Our target was a DNA-binding transcriptional regulator of the ArsR family, from the Bacteroidota/Chlorobiota group. Its site combined a largely polar helical face with neighbouring strands and loops that offered hydrophobic side chains.

The target sequence: MNKSEKFDEDLRELARYAKVISHPARLAIIKYLANTRSCISGDISDSLPLGRSTVSQHLKELRDAGLIHGEIDGLKINYCLCSGGIEKFMALFSVFFEPVKANGFDCEIK

The starting design, a 65-residue minibinder: SKAALKREVRELFPDGSEEAQDLADQLVDETDEDDDLVFFAMIDPEQARAILRKIREAKRRARRQ

In silico complex, binder last:
């Protein structure tokens, strides 16, 4: 395997997750769903400064990343956080930043 | 309008598959422009196909009464 042109898989996966959550709207949706357990997209758009179509675009990005799941209930769609995806996301960031927290860093420039 | 909503879906999800777009178009036609269901076709096409089937079944039952 040629290692010279590839980053470690953990770094690449971390970067993909970071890219997904780099939008404040997506963070707001995750936060809302964490406090609500599930909701239709209309409730999300009513609670955030976002239109329905914008919310739907962000829901697709979050779903494609495995962070949320949509479930049909009658003719309505309920969205919820995927515990497996969220836990994987958290573990990757936790492992990456653990030595940052533990070792202290000496850049004192302000 | 239904045509405007179909066009909006294409603009919002330019990378959507032809299959997903076809499902969204059918959902626009079968509902009263229910944006949530229509956009859901682009989010999870497999489940959207199931809901379209349920809508059509319910309409067939209503016509028989």
């Amino acid at each position: 395997m040629n290692k010279s042109e590839k980053f470690d898989e953990d770094l690449r996966e971390l970067a993909r997750y970071a890219k997904v959550i780099s939008h404040p709207a997506r963070l707001a949706i995750i936060k809302y769903l964490a406090n609500t357990r599930s909701c239709i997209s209309g409730d999300i758009s009513d609670s955030l400064p976002l239109g329905r179509s914008t919310v739907s675009q962000h829901l697709k990005e979050l779903r494609d990343a495995g962070l949320i799941h949509g479930e049909i209930d009658g003719l309505k769609i309920n969205y919820c956080l995927c515990s497996g995806g969220i836990e994987k996301f958290m573990a990757l960031f936790s492992v990456f930043f653990e030595p940052v927290k533990a070792n202290g860093f000496d850049c004192e420039i302000k | 309008s239904k045509a405007a909503l179909k066009r909006e879906v294409r603009e919002l999800f330019p990378d959507g598959s032809e299959e997903a777009q076809d499902l969204a178009d059918q959902l626009v036609d079968e509902t009263d422009e229910d944006d949530d269901l229509v956009f859901f076709a682009m989010i999870d096409p497999e489940q959207a196909r199931a809901i379209l089937r349920k809508i059509r079944e319910a309409k067939r039952r209503a016509r028989r009464q």

Picture the site in two parts. The target's helical face ran from R52 to R63 and met binder residues L12, F13, D36, F39, I43 and D44. The target's strand region, around I72, L75, I77 and Y79, met binder residues F40, Q47, I51 and I55. Every structure and change in binding here came from computation, not experiment.

## Trial 1: D34G

We began in a binder loop, where D34G left predicted affinity about the same. Neither aspartate nor glycine made a lasting contact with the target, and the starting design stayed.

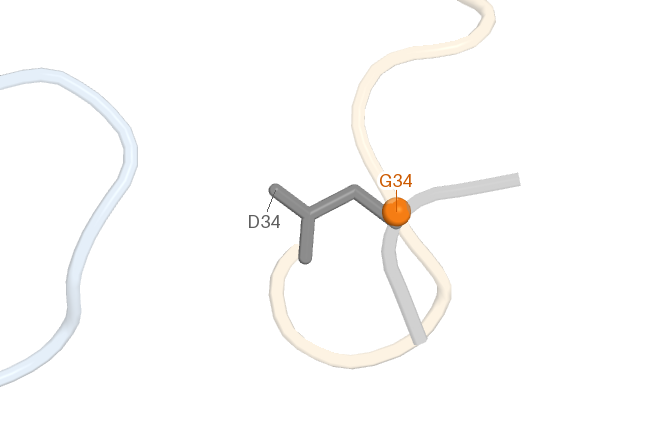
D34G, with the old side chain in gray and the new residue in orange; target residues, blue in close-ups, were too distant to be drawn. In every panel, a dashed line is a polar contact in that particular model; only those that persist from model to model count as bonds in the text.

## Trial 2: L37P

L37P, in the binder's third helix, brought a large predicted loss. Leucine had only grazed the target's L75 and I77, yet the variant could not be placed reliably on the target. Proline lacks the backbone hydrogen-bond donor a helix uses, so it probably disturbed the helix itself.

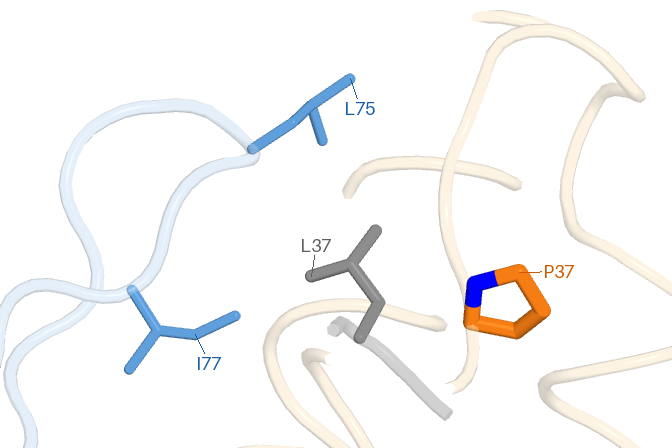
L37P laid onto the earlier design's pose, beside target L75 and I77.

## Trial 3: I55L

With I55L, in the fourth helix, the modelled interaction hardly changed. Isoleucine had rested against the target's L75, whereas leucine found no steady partner, suggesting that this contact mattered little. I55 stayed.

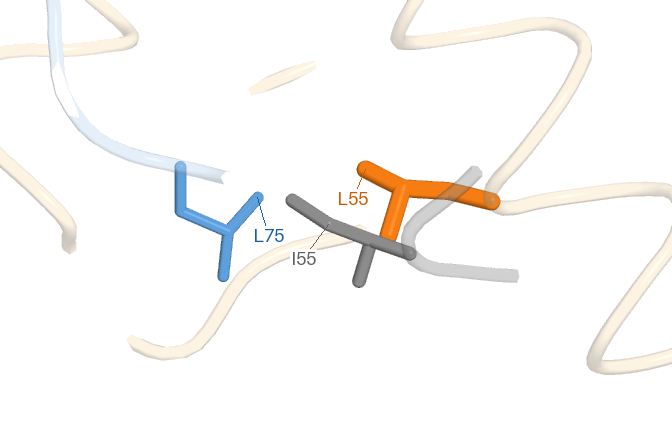
I55L beside target L75.

## Trial 4: F39M

Back in the third helix, F39M was predicted to bind about as tightly as the start. Phenylalanine had covered the target's S53 and S56, and methionine kept the contact with S56. A flexible hydrophobic chain apparently could stand in for the ring, though F39 was retained.

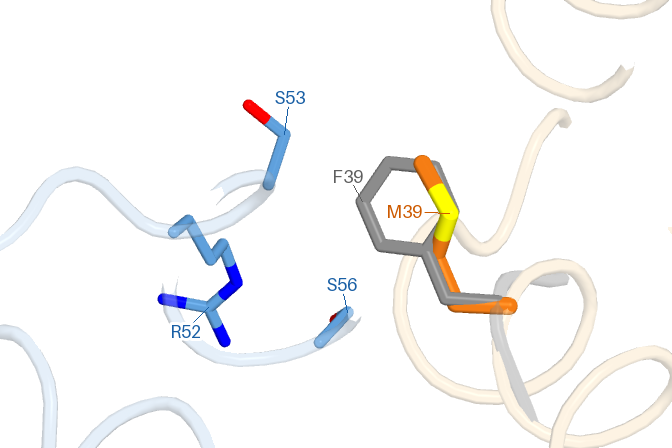
F39M with target R52, S53 and S56.

## Trial 5: L12A

Predicted affinity increased with L12A, in the first helix. Alanine gave up leucine's packing against the target's S53 but kept both the packing and the backbone hydrogen bond with Q57. Elsewhere, binder D35 gained a salt bridge to target R52. Perhaps the smaller side chain let the binder settle more comfortably against this polar face. This became the best design so far.

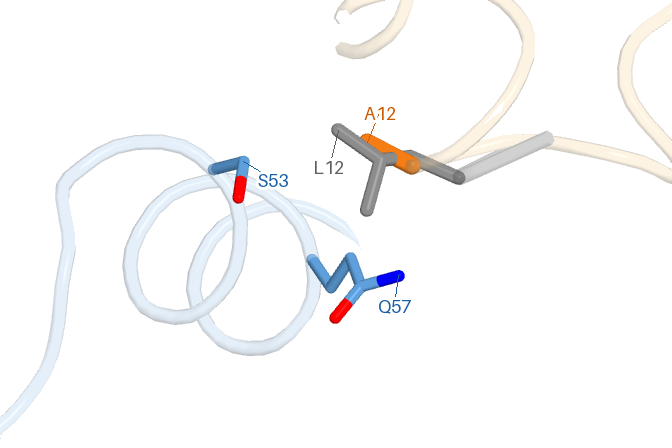
L12A with target S53 and Q57.

## Trial 6: F39S

On that new background, F39S made the modelled interaction much weaker. The ring had lain across the target's R52, S53 and S56, while serine only brushed S56. Even polar residues offer surface to pack against, and serine was probably too small to cover it.

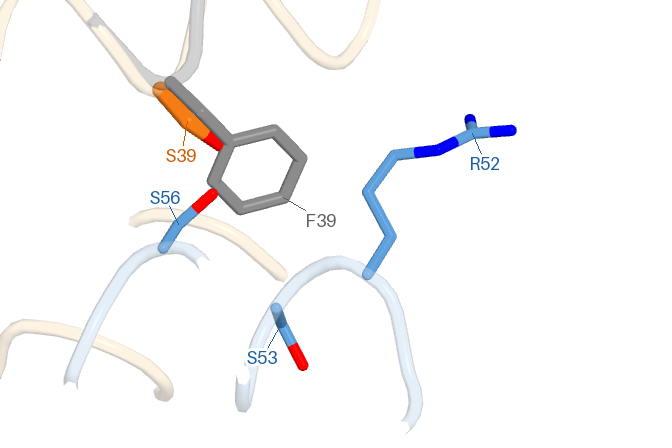
F39S with target R52, S53 and S56.

## Trial 7: F39Y

What about tyrosine there? F39Y gave no appreciable predicted change and was not kept. Its ring covered the same target residues, R52, S53 and S56, with no apparent benefit from the hydroxyl. Binder D35 lost its salt bridge to target R52, without an evident net cost.

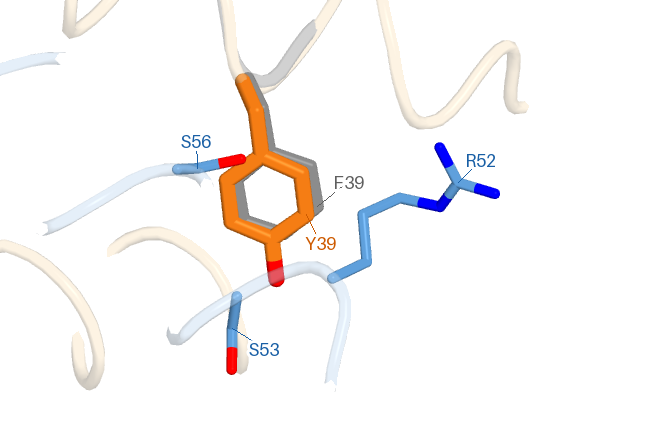
F39Y with target R52, S53 and S56.

## Trial 8: D44N

D44N, in the loop after the third helix, decreased predicted affinity. Asparagine still lay against the target's R63, but the salt bridge was gone. Because the two side chains are so alike in size, the negative charge was the likely advantage of aspartate.

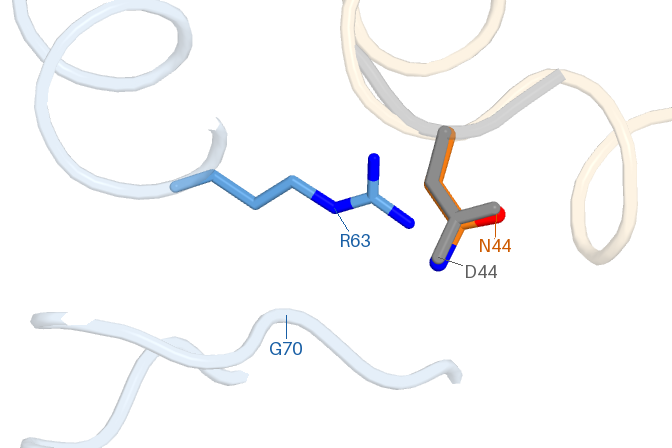
D44N with target R63 and G70.

## Trial 9: A12Q

The A12Q variant was predicted to bind more weakly than the best design so far. Glutamine kept the backbone hydrogen bond to target Q57, added one through its side chain, and reached target S53. Binder E8 also gained a hydrogen bond to S53, while binder D35 lost its salt bridge to target R52. The new bonds may not have repaid the cost of fitting a larger polar group and stripping away its water.

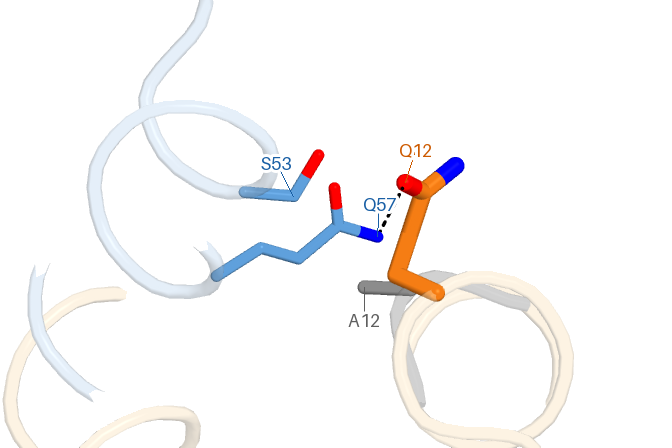
A12Q with target S53 and Q57.

## Trial 10: I43V

Trimming one carbon with I43V, in the third helix, produced a predicted loss. Isoleucine had nestled against the target's S56, K60 and R63; valine kept K60 and R63 but traded S56 for L59. The shorter side chain presumably filled the space beside the lysine and arginine stems less well.

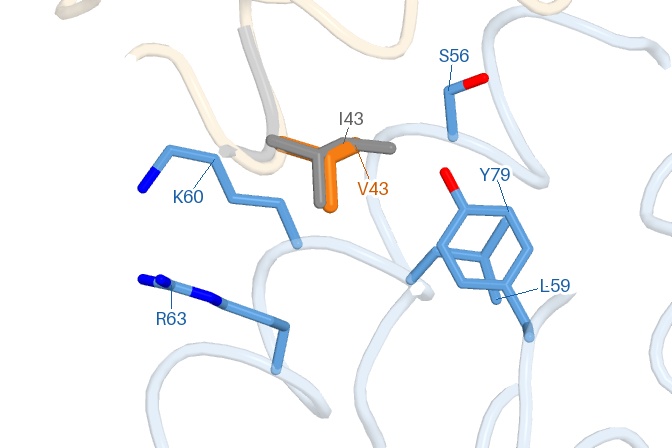
I43V with target S56, L59, K60, R63 and Y79.

## Trial 11: F40G

Predicted affinity decreased sharply with F40G, also in the third helix. Phenylalanine had sat on the target's G70, I72, I77 and Y79, and without it no dependable bound arrangement emerged. Glycine removed the ring from this hydrophobic patch and may also have loosened the helix.

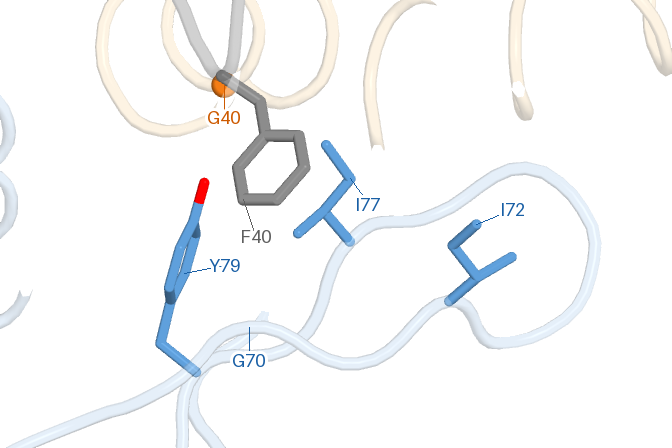
F40G with target G70, I72, I77 and Y79.

## Trial 12: A12N

With A12N, the modelled interaction got weaker. Asparagine touched and hydrogen-bonded to the target's S53 and Q57, and preserved the backbone bond to Q57. Notice that extra hydrogen bonds again brought no advantage. Alanine had now outranked leucine, glutamine and asparagine, which pointed to small size as its useful property.

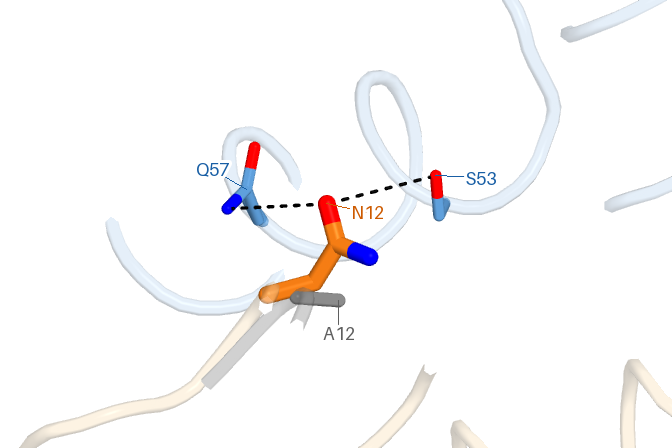
A12N with target S53 and Q57.

## Trial 13: F39L

F39L left predicted affinity essentially level, so phenylalanine stayed. Leucine reached the target's R52, S53 and S56, as the ring had. Binder Q47 picked up a contact with target E71, and binder D35 lost its salt bridge to target R52. Nonpolar bulk, aromatic or otherwise, seemed sufficient here.

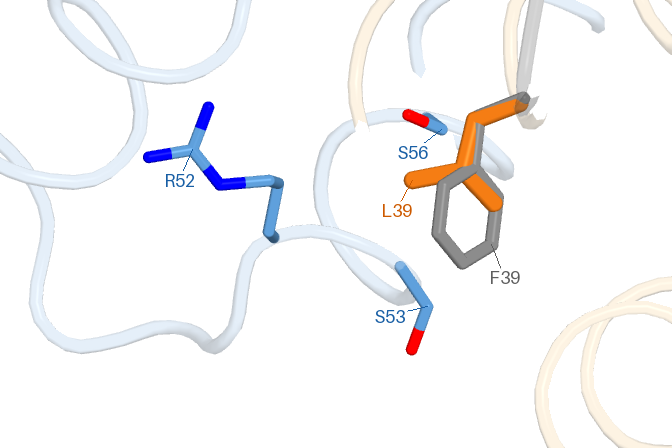
F39L with target R52, S53 and S56.

## Trial 14: I43T

The I43T variant was predicted to bind far more weakly. Of isoleucine's target partners, S56, K60 and R63, threonine retained only R63. Threonine is shaped like valine but carries a hydroxyl, so its heavier penalty suggested that polarity added to the cost of shortening this side chain.

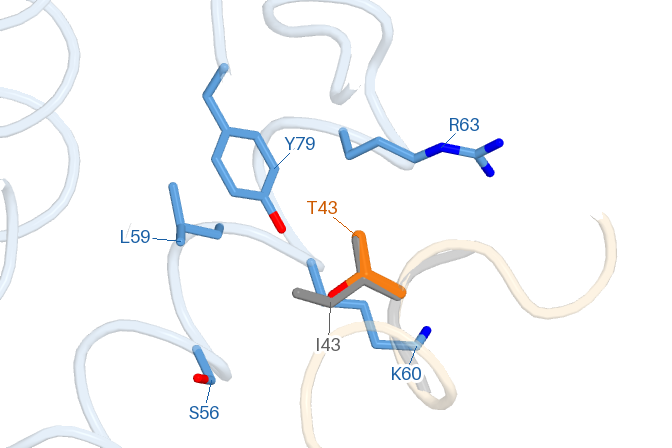
I43T with target S56, L59, K60, R63 and Y79.

## Trial 15: I51Q

I51Q, in the fourth helix, delivered a predicted gain. Glutamine leaned on the target's I72 as isoleucine had, and binder L37 now met I72 too. A small shift in packing may have helped, though the contacts at position 51 alone did not explain the result. I51Q joined L12A in the best design so far.

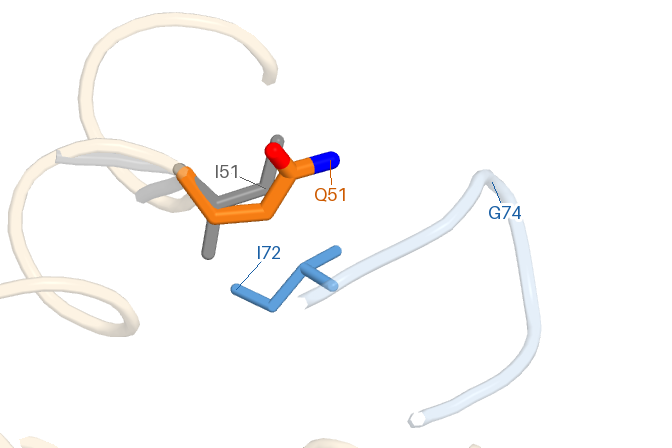
I51Q with target I72 and G74.

## Trial 16: D34G

The loop substitution D34G came up again, and this time the modelled interaction got stronger. Aspartate and glycine each only skimmed the target's L75, but binder T31 and L37 gained packing against L75, and binder Q47 against target I72. Glycine's backbone freedom may have let these residues settle onto the target. Since the same substitution had been neutral at the start, its benefit apparently depended on L12A, I51Q or both. It was kept.

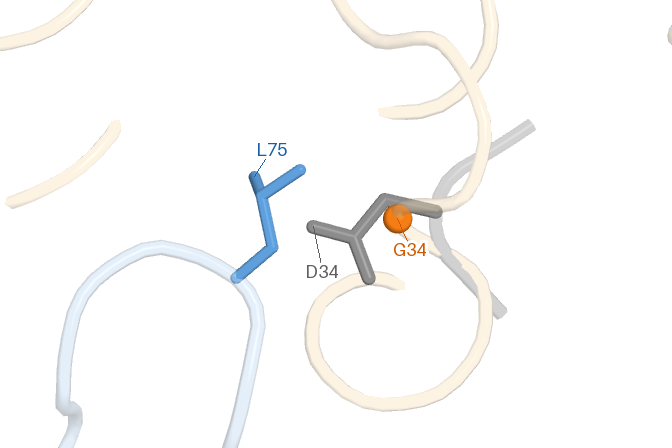
D34G beside target L75.

## What the predictions favored

The best design overall carried L12A, D34G and I51Q, and was predicted to bind far more tightly than the start, with a confidently modelled interface.

Its sequence: SKAALKREVREAFPDGSEEAQDLADQLVDETDEGDDLVFFAMIDPEQARAQLRKIREAKRRARRQ

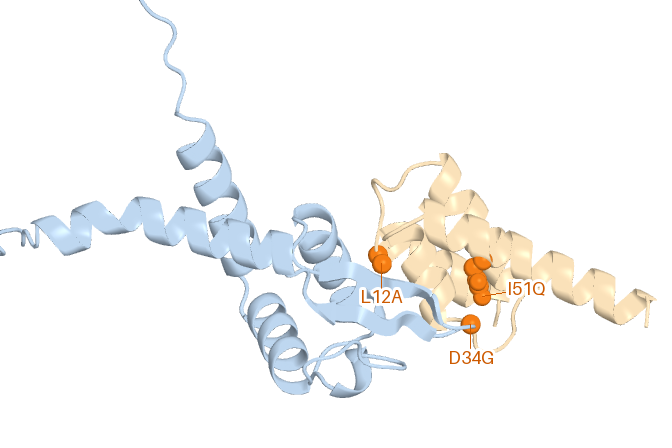
The whole final complex, with the target in pale blue, the binder in pale orange, and the substitutions L12A, D34G and I51Q as orange spheres.

So what did this target want? The predictions favored a hydrophobic core on the binder's third helix. F40 covered the target's strand patch around I72, I77 and Y79. Position 43 preferred isoleucine to valine or threonine against target S56, K60 and R63. Position 39 needed bulk on the target's helical face, with phenylalanine, tyrosine, leucine and methionine serving about equally.

Around that core, the predictions favored a negative charge at binder position 44, facing target R63. In the final model, binder E8 and D35 also paired with target R52, and binder D36 with target K76 despite lying near the target's like-charged D43. Binder F13 rested on the helical face, and Q47 hydrogen-bonded to the target backbone at G70 and I72. Apart from D44, none of these was tested by substitution.

At the binder's edges, the predictions favored a small alanine at 12, glutamine at 51, which in the final model hydrogen-bonded to the backbone of target G74, and, with those in place, glycine at 34. They argued against proline at 37, stripping the bulk from 39 or 40, a shorter or polar residue at 43, neutralizing 44, and enlarging 12 for extra hydrogen bonds.